The target is a Rab-GAP TBC domain-containing protein from a fish of the Percomorphaceae, and the sequence used here may be just one domain of it.

Its binding site is built from helices and the loops between them. It offers nonpolar side chains such as leucine and phenylalanine, several arginines, and a few acidic residues. The binder is a nanobody, a single antibody domain with three binding loops called CDR1, CDR2 and CDR3. Residues are numbered sequentially along each chain, not by an antibody numbering scheme.

Target sequence: MKVQWKSVSEEQEMRNSLLRGYRNLIERDVNRTDRNNTFFSGNDNPGLTLLHDVLMTYCMYNFDLGYVQGMSDLLAPLLFVTQNEVESFWCLTGFMDLVHLNFEESQEAMKKQLLQLSLLLRALDPELCDFLDSQDSGSLCFCFRWLLIWFKREFSFEDILTLWEVLWTRLPCENFHLLVACSILESQRGELIGRSVV

Starting nanobody: QVQLQESGGGLVQAGGSLRLSCAASGTILPHENMGWYRQAPGKEREFVAAIWRFGIAEYADSVKGRFTISRDNAKNTVYLQMNSLKPEDTAVYYCAVGLDIDPGPSDWDYWGQGTQVTVSS

Predicted starting complex, target first:
Amino acid sequence: MKVQWKSVSEEQEMRNSLLRGYRNLIERDVNRTDRNNTFFSGNDNPGLTLLHDVLMTYCMYNFDLGYVQGMSDLLAPLLFVTQNEVESFWCLTGFMDLVHLNFEESQEAMKKQLLQLSLLLRALDPELCDFLDSQDSGSLCFCFRWLLIWFKREFSFEDILTLWEVLWTRLPCENFHLLVACSILESQRGELIGRSVV
Amino acid sequence: QVQLQESGGGLVQAGGSLRLSCAASGTILPHENMGWYRQAPGKEREFVAAIWRFGIAEYADSVKGRFTISRDNAKNTVYLQMNSLKPEDTAVYYCAVGLDIDPGPSDWDYWGQGTQVTVSS
């Protein structure tokens, strides 16, 4: 539905401008999210329309946060499994209650998580950490997307839904996702060291 | 929307230096992926350098050791320090911003107008 904004107040015009900006960001994310999955592939796909519509609804629901790139990655598996616009919206809302700080403009939560990850990795594998420091990678910035969208791009839909169910329980601890990140780094240890030396 | 404005181009003799700047304005997050491309007359636009989120830099082989990319997150500005310039560096230099959390080679969302760099022999 196209709404006429000519009669809105100055405050409403500011909100309309923000909404147009958020819509553009949503459209860009929708066009690049999971296009290799048959549920979201192709042109004029109903799955893409649902993805767009739920993200727009969430943006209006939590307008103070609005839309930030990456939120589509959280929604896509939820929409795939629920096959339902209303259910996927409320699942996204619940998910965002846990991770919304990752999307804050200040990035304080993301910086804190990267620091916590580096401290955990230092405790578990100081040799790997020394190597990463020597490559100017000790900040672990290459792990940013893992923590931002809770590994969504690192696993299949089936595996990520299983992992998210565990993370949502906050068991065995609140920061279990940092231990998952450490496990990924340890599984890639030889490749990381070999790739940087070569 | 994001608007990109390059500056710092000009005419310089071979062996000289220039520093390009690209100021990003509009609604973007700090630490977005930012990069530089260039296009010489009659050639396709080519990658020069990028600074990824949280400061990881990447360079084309043709400019490694001569060019340095850096970023001032407080000003949403990316810089390209170009040293030991050669005539083959002559091109229009374009700034780019990628909004995907992990942009691929074709995923740059915004481009600047370009700034001319001319290196005379």
């Amino acid at each position: 539905m196209k709404v006429q904004w000519k009669s809105v107040s100055e405050e409403q015009e500011m909100r309309n401008s923000l909404l147009r900006g958020y819509r553009n960001l949503i459209e860009r994310d929708v066009n690049r999210t999971d296009r290799n999955n048959t549920f979201f592939s192709g042109n004029d796909n109903p799955g893409l329309t649902l993805l767009h519509d739920v993200l727009m609804t969430y943006c209006m629901y939590n307008f103070d946060l609005g839309y930030v790139q990456g939120m589509s990655d959280l929604l896509a598996p939820l929409l795939f499994v629920t096959q339902n616009e209303v259910e996927s919206f409320w699942c996204l809302t619940g998910f965002m209650d846990l991770v919304h700080l990752n999307f804050e403009e200040s990035q304080e939560a993301m910086k804190k998580q990267l620091l916590q990850l580096s401290l955990l990795l230092r405790a578990l594998d100081p040799e790997l950490c020394d190597f990463l420091d020597s490559q100017d990678s000790g900040s672990l910035c290459f792990c940013f997307r893992w923590l931002l969208i809770w590994f969504k791009r690192e696993f299949s839909f089936e595996d990520i839904l299983t992992l998210w169910e565990v993370l949502w329980t906050r068991l065995p601890c609140e920061n279990f996702h940092l231990l998952v990140a450490c496990s990924i780094l340890e599984s890639q240890r030889g490749e990381l060291i070999g790739r940087s030396v070569v | 929307q994001v608007q990109l404005q390059e500056s710092g181009g000009g005419l310089v003799q071979a062996g000289g230096s220039l520093r390009l700047s690209c100021a990003a304005s509009g609604t973007i997050l700090p630490h977005e992926n930012m990069g530089w491309y260039r296009q010489a007359p009659g050639k396709e636009r080519e990658f020069v350098a990028a600074i990824w989120r949280f400061g990881i830099a990447e360079y084309a082989d043709s400019v490694k050791g001569r060019f340095t990319i850096s970023r001032d997150n407080a000003k949403n500005t990316v810089y390209l320090q170009m040293n030991s310039l050669k005539p083959e560096d002559t091109a229009v230099y374009y700034c780019a911003v990628g909004l995907d959390i992990d942009p691929g080679p074709s995923d740059w969302d915004y481009w600047g107008q370009g700034t001319q760099v001319t290196v005379s022999s």

All structures and effects on binding described here come from computational prediction, and none is measured.

## Mutant 1: position 30

The first substitution is proline 30 to arginine, in CDR1, where the proline rests against the target's Glu105. Assuming the binder acquires it, the complex is predicted to be more stable.

Arg30 keeps the Glu105 contact and hydrogen bonds to the backbone of the target's Leu65. Nearby, binder Thr27 gains a hydrogen bond to target Asn24 and binder Ile28 meets target Leu18 and Gly21, while binder Leu29 leaves target Val68. A long, positive side chain plausibly suits an acidic neighbor, though the resettling of the loop may also contribute. Arg30 is carried forward.

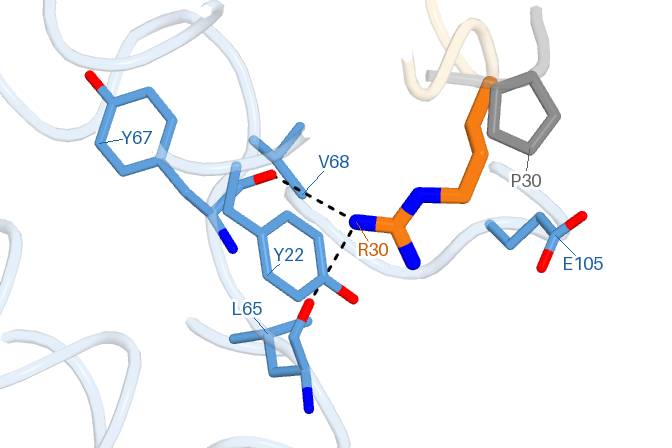
Proline 30 to arginine near target Leu65 and Glu105, with the old binder laid onto the new pose, the old side chain gray, the new one orange and target residues blue. The close-ups each come from a single predicted structure, whose polar contacts are dashed; the text goes by what most predictions agree on, which may be fewer bonds.

## Mutant 2: positions 30 and 54

This mutant combines arginine 30 to proline with phenylalanine 54 to isoleucine. Arg30 contacts the target's Leu65 and Glu105, and Phe54, in CDR2, lies on its Cys141 and Phe144. Compared with the best design so far, the predicted outcome is a wash.

Pro30 loses the backbone hydrogen bond, and Ile54 reaches only Phe144. Meanwhile binder His31 gains hydrogen bonds to target Gln69, Phe103 and Gln107, which may offset these losses. Neither substitution is kept.

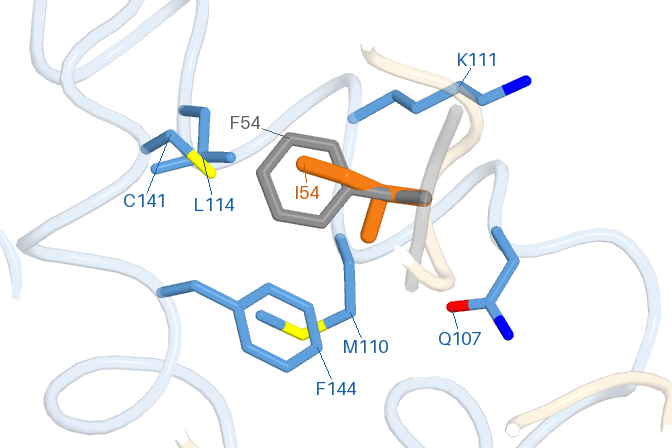
Phenylalanine 54 to isoleucine, with target Leu114, Cys141 and Phe144.

## Mutant 3: position 28

Next comes isoleucine 28 to leucine, at a CDR1 residue that touches the target's Leu18, Gly21 and Tyr22. The thing to know is that it leaves the modelled interaction about as strong as before.

Leu28 still meets Leu18 and Tyr22, though not Gly21. The two isomers seem to cover this patch about equally well. Ile28 stays.

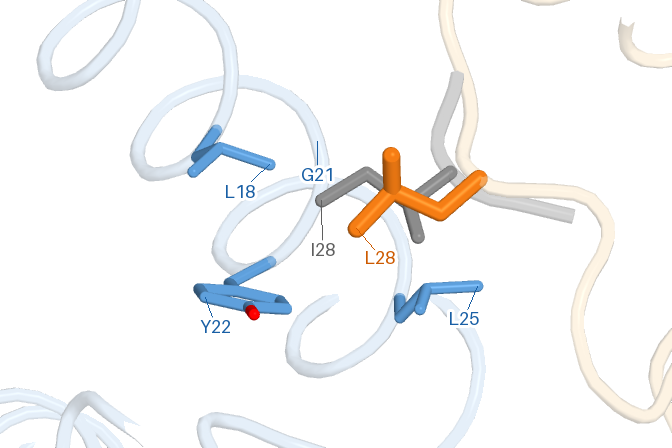
Isoleucine 28 to leucine, beside target Leu18, Gly21 and Tyr22.

## Mutant 4: positions 56 and 109

Here the substitutions are isoleucine 56 to lysine, in CDR2, and aspartate 109 to threonine, in CDR3. Ile56 sits against the target's Cys141, and Asp109 forms a salt bridge, a pairing of opposite charges, with its Arg32. So changed, the binder is predicted to bind far less readily.

No reliable pose emerges, so there are no new contacts to read. Putting a charge on a nonpolar contact and removing a salt bridge could each do harm. Both substitutions are dropped.

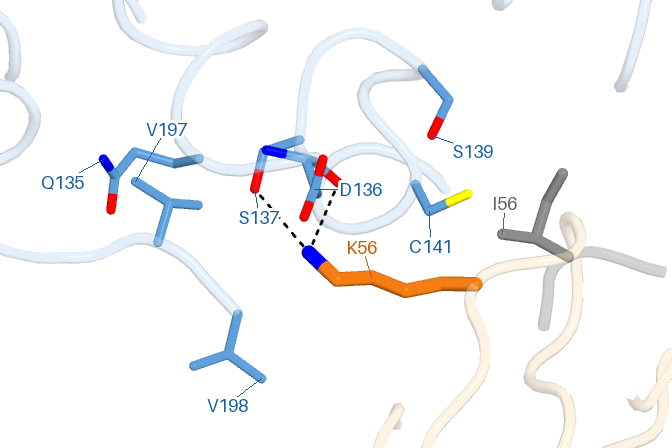
Isoleucine 56 to lysine, with target Ser139 and Cys141.

## Mutant 5: position 101

Isoleucine 101 to valine alters a CDR3 residue nestled among the target's Gln69, Arg145, Leu148, Ile149 and Arg153. The computed result is essentially unaltered binding.

Valine, one carbon smaller, keeps Gln69, Arg145 and Leu148 but falls short of Ile149 and Arg153. Those outer contacts apparently add little. The design retains Ile101.

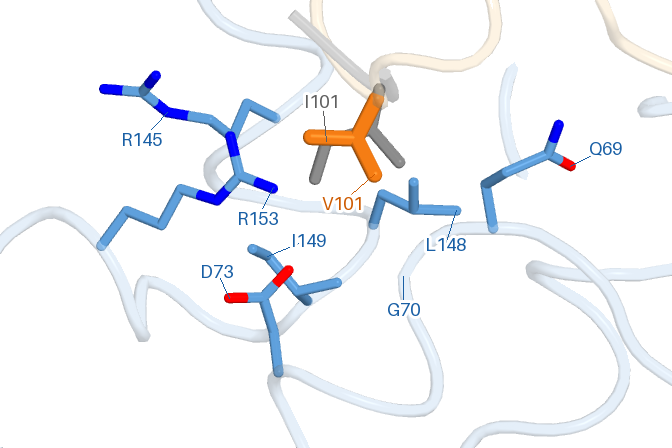
Isoleucine 101 to valine, among target Gln69, Arg145, Leu148, Ile149 and Arg153.

## Mutant 6: positions 54 and 103

Phenylalanine 54 to proline is paired with proline 103 to asparagine. Phe54 contacts the target's Cys141 and Phe144, while Pro103, in CDR3, only grazes Cys141. The pair is expected to raise affinity.

Pro54 settles against the target's Gln107, Met110, Lys111, Leu114 and Phe144, and Asn103 finds no lasting partner. The backbone of binder Leu99 gains a hydrogen bond to target Gln69, while binder Thr27 and Arg53 lose hydrogen bonds. A compact ring may fit this largely nonpolar hollow more closely than phenylalanine does, although neither substitution is tested alone. Both are carried forward.

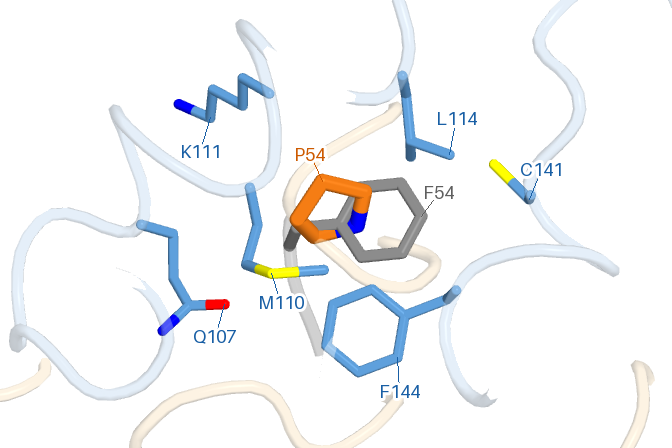
Phenylalanine 54 to proline, with target Gln107, Met110, Lys111, Leu114 and Phe144.

## Mutant 7: positions 56 and 102

Now consider isoleucine 56 to leucine with aspartate 102 to histidine. Ile56 touches the target's Cys141, and Asp102, in CDR3, forms salt bridges with its Arg145 and Arg153. With these substitutions, the modelled complex is far less stable.

Leu56 preserves the Cys141 contact, but His102 offers only a hydrogen bond to Arg145. Losing a negative charge beside the arginines is the likelier cause, though the leucine cannot be cleared. Neither is kept.

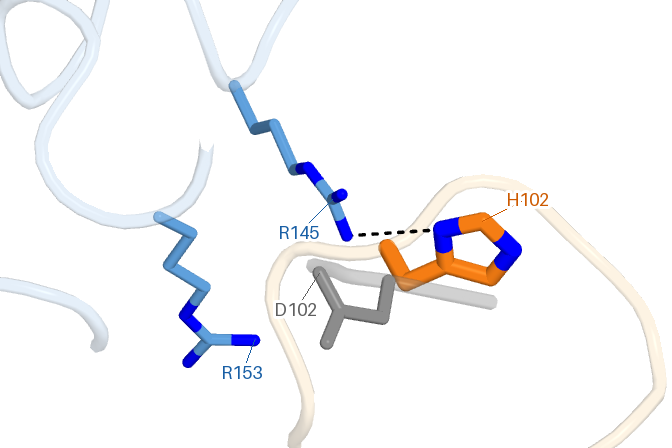
Aspartate 102 to histidine, facing target Arg145 and Arg153.

## Mutant 8: position 53

Arginine 53 to tyrosine changes a CDR2 residue that lies against the target's Phe144. Relative to the best design so far, the predicted outcome is a large loss.

Tyr53 actually touches more of the target, adding Gln107 and Met110, and binder Asp109 gains a salt bridge to target Arg28. However, binder Pro54 loses Phe144. The rigid aromatic ring may disturb its neighbor's fit, but the contacts alone do not explain so large a drop. Arg53 stays.

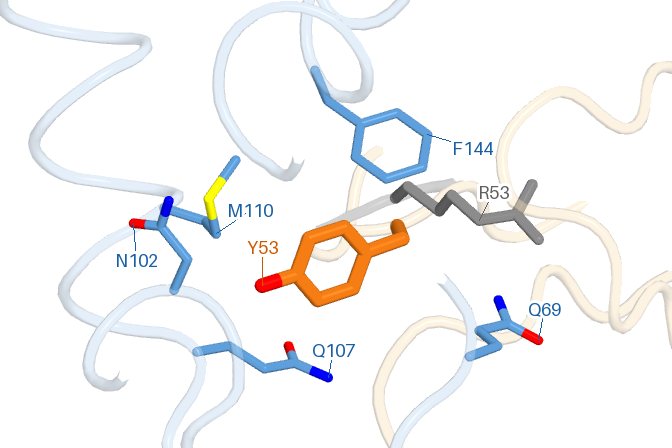
Arginine 53 to tyrosine, near target Gln107, Met110 and Phe144.

## Mutant 9: positions 26 and 54

This mutant carries glycine 26 to arginine and proline 54 to arginine. Gly26, in CDR1, just brushes the target's Asn24, while Pro54 occupies the hollow around its Met110, Lys111 and Leu114. Together they greatly weaken the predicted interaction.

The binder can no longer be placed with confidence. Arg54 would bring bulk and positive charge into a snug site beside Lys111, and replacing Gly26 could restrict the backbone. Either might be responsible, and both are discarded.

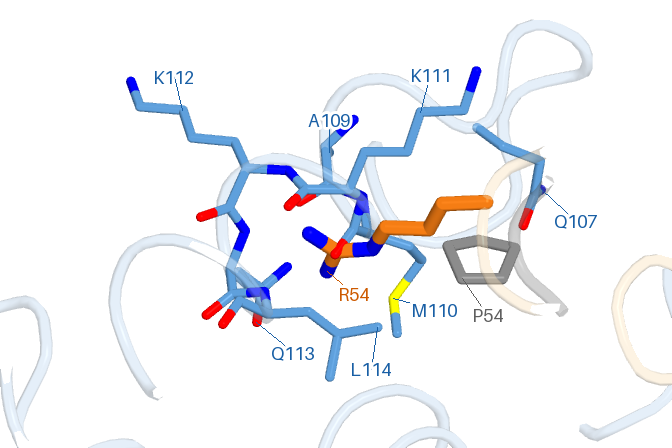
Proline 54 to arginine, with the mutant laid onto the earlier design's pose near target Met110, Lys111 and Leu114.

## Mutant 10: positions 53 and 56

The substitutions are arginine 53 to lysine and isoleucine 56 to valine, at residues touching the target's Phe144 and Cys141, respectively. The binder is predicted to bind much as before.

Both contacts survive, and Lys53 adds a hydrogen bond to target Gln69. Set beside the tyrosine result, this suggests that position 53 prefers a long, flexible, positive side chain. The best design so far is unchanged.

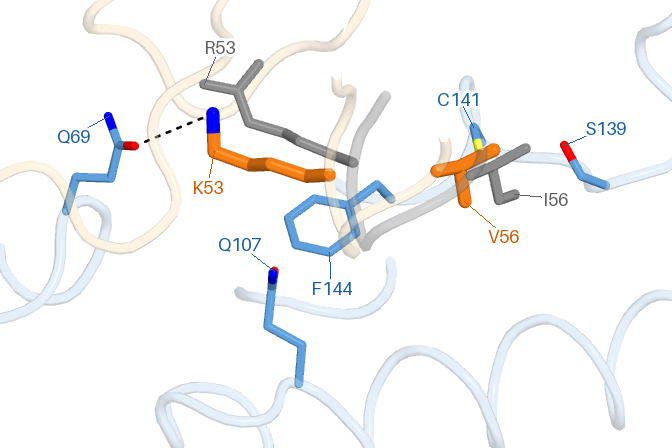
Arginine 53 to lysine and isoleucine 56 to valine, with target Gln69, Cys141 and Phe144.

## Mutant 11: positions 56 and 100

Isoleucine 56 to phenylalanine comes with aspartate 100 to methionine. Ile56 rests on the target's Cys141, and Asp100, in CDR3, pairs with its Arg153. The computation gives much weaker binding.

The prediction yields no trustworthy pose. Methionine cannot form the salt bridge, and phenylalanine may be too large for position 56. Notice that lysine, leucine and phenylalanine at 56 have each accompanied the removal of a CDR3 aspartate, so their own effects are unresolved. Neither substitution is retained.

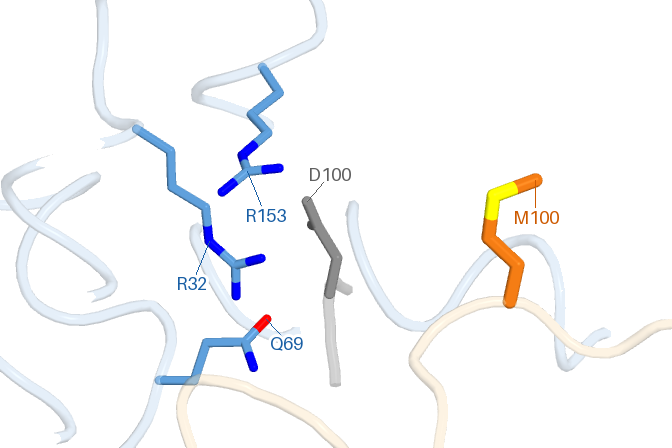
Aspartate 100 to methionine, with the mutant laid onto the earlier design's pose near target Arg32 and Arg153.

## Mutant 12: positions 100 and 102

Here we have aspartate 100 to glutamate and aspartate 102 to glutamate. Asp100 pairs with the target's Arg153, and Asp102 with both Arg145 and Arg153. These substitutions are expected to lower affinity.

Glu100 switches to the target's Arg32, and Glu102 makes only marginal contact with its former partners. The charges are unchanged, so the extra carbon in each side chain probably misplaces them. Both aspartates stay.

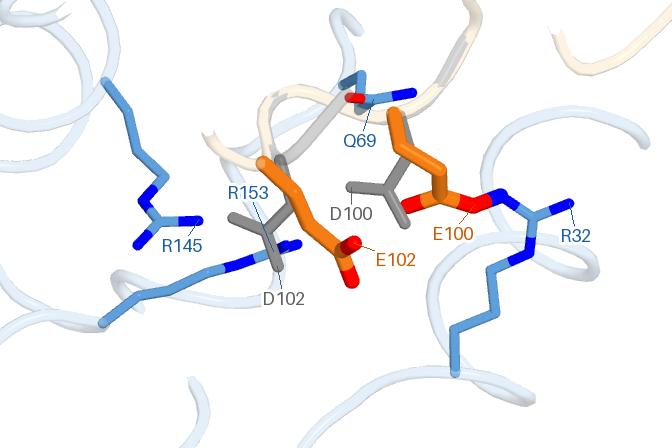
Aspartates 100 and 102 to glutamate, among target Arg32, Arg145 and Arg153.

## Mutant 13: positions 31 and 99

Histidine 31 to arginine, in CDR1, accompanies leucine 99 to phenylalanine, in CDR3. His31 touches the target's Gln107, while Leu99 lies against its Arg28 and hydrogen bonds through the backbone to its Gln69. If the binder takes on both, the complex is predicted to be more stable.

Each new residue keeps the old contacts and reaches further, Arg31 to target Val68 and Glu105, and Phe99 to target Leu25. Added positive charge near Glu105 and a broader nonpolar surface could both help. Elsewhere, binder Trp52 meets target Cys141, binder Ile28 slips off its patch, and binder Asp61 comes near the like-charged target Asp136. Both substitutions are carried forward.

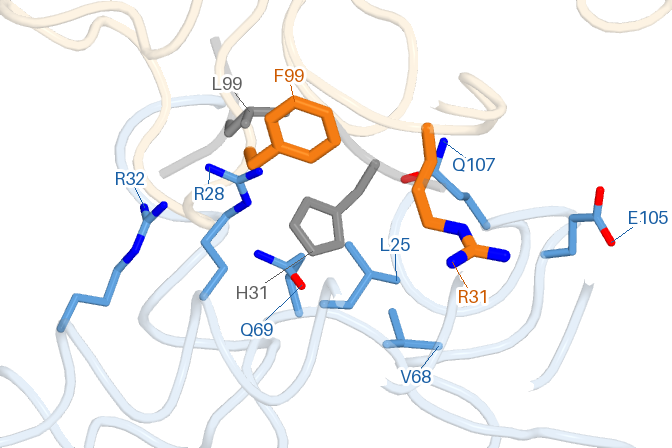
Histidine 31 to arginine and leucine 99 to phenylalanine, with target Leu25, Arg28, Val68, Glu105 and Gln107.

## Mutant 14: positions 28 and 106

This mutant has isoleucine 28 to proline, in CDR1, and serine 106 to glycine, in CDR3. Neither residue now touches the target consistently. Against the best design so far, the predicted outcome is neither gain nor loss.

The replacements also stay clear of the target, which probably explains the tolerance, even though binder Trp52 and Asn103 lose contacts with target Cys141 and Phe144, respectively. Neither substitution is adopted.

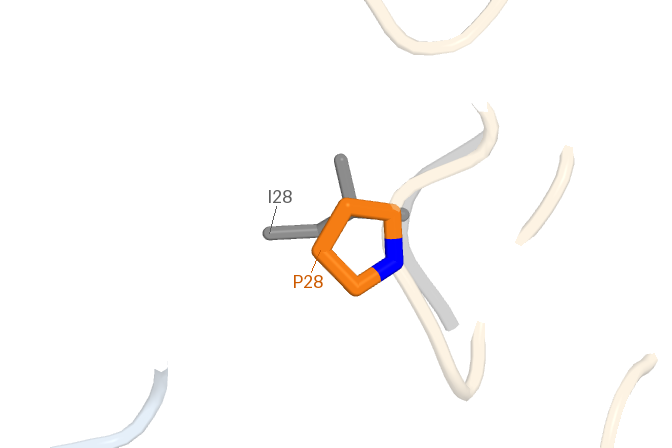
Isoleucine 28 to proline, with no target residue close enough to be drawn.

## Mutant 15: positions 58 and 98

Glutamate 58 to lysine, in CDR2, is combined with glycine 98 to serine, in CDR3. Neither original residue has a stable contact with the target. The pair strengthens the predicted interaction.

Lys58 hydrogen bonds to the backbone of the target's Asp136, and binder Asp61 no longer sits close to that acid. Reversing the charge at 58 plausibly eases repulsion here. Ser98 makes no lasting contact but could influence loop shape, so the credit cannot be assigned. Both are kept.

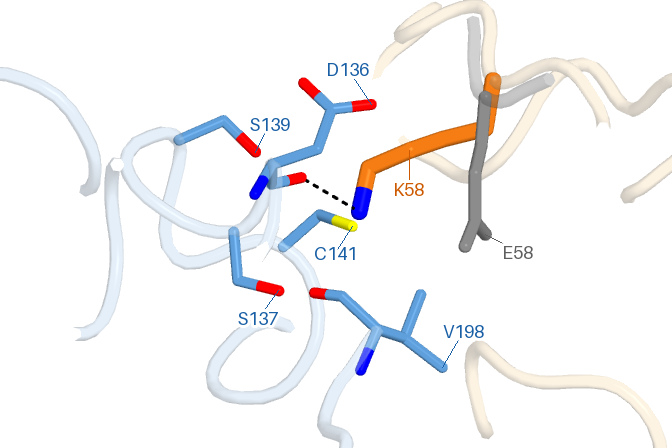
Glutamate 58 to lysine, near target Asp136, Ser137 and Ser139.

## What the target wants from a binder

Mutant 15 is the best design overall, with a confidently modelled interface and far better predicted binding than the starting nanobody. It carries Arg30, Arg31, Pro54, Lys58, Ser98, Phe99 and Asn103.

Final nanobody: QVQLQESGGGLVQAGGSLRLSCAASGTILRRENMGWYRQAPGKEREFVAAIWRPGIAKYADSVKGRFTISRDNAKNTVYLQMNSLKPEDTAVYYCAVSFDIDNGPSDWDYWGQGTQVTVSS

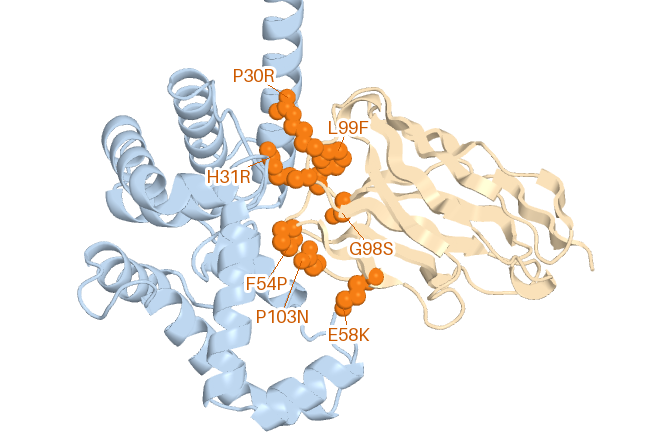
The whole final complex, with the target pale blue, the binder pale orange and side chains that differ from the start as orange spheres.

The predictions favor charges matched to each part of the site. Binder Asp100, Asp102 and Asp109 form salt bridges with the target's cluster of Arg32, Arg145 and Arg153, and short acids appear to fit best at 100 and 102. The target's acidic spots suit positive residues: in the final model, binder Arg30 and Arg31 lie against Glu105, while Lys58 and the framework residue Lys64 engage Asp136.

They also favor nonpolar side chains of suitable size. The binder does well with proline at 54, in the hollow by target Met110, Leu114 and Phe144, and with phenylalanine at 99, against target Leu25 and Arg28. Isoleucine or valine serves at 101, by target Leu148, and at 56, by target Cys141. Position 53 accepts arginine or lysine alongside target Phe144, while 28 and 106 appear tolerant.

The predictions argue against tyrosine at 53 and against lengthening the aspartates at 100 and 102 together. With less certainty, because these substitutions always come with another, they also argue against arginine at 26 or 54, lysine, leucine or phenylalanine at 56, and removing the negative charge at 100, 102 or 109.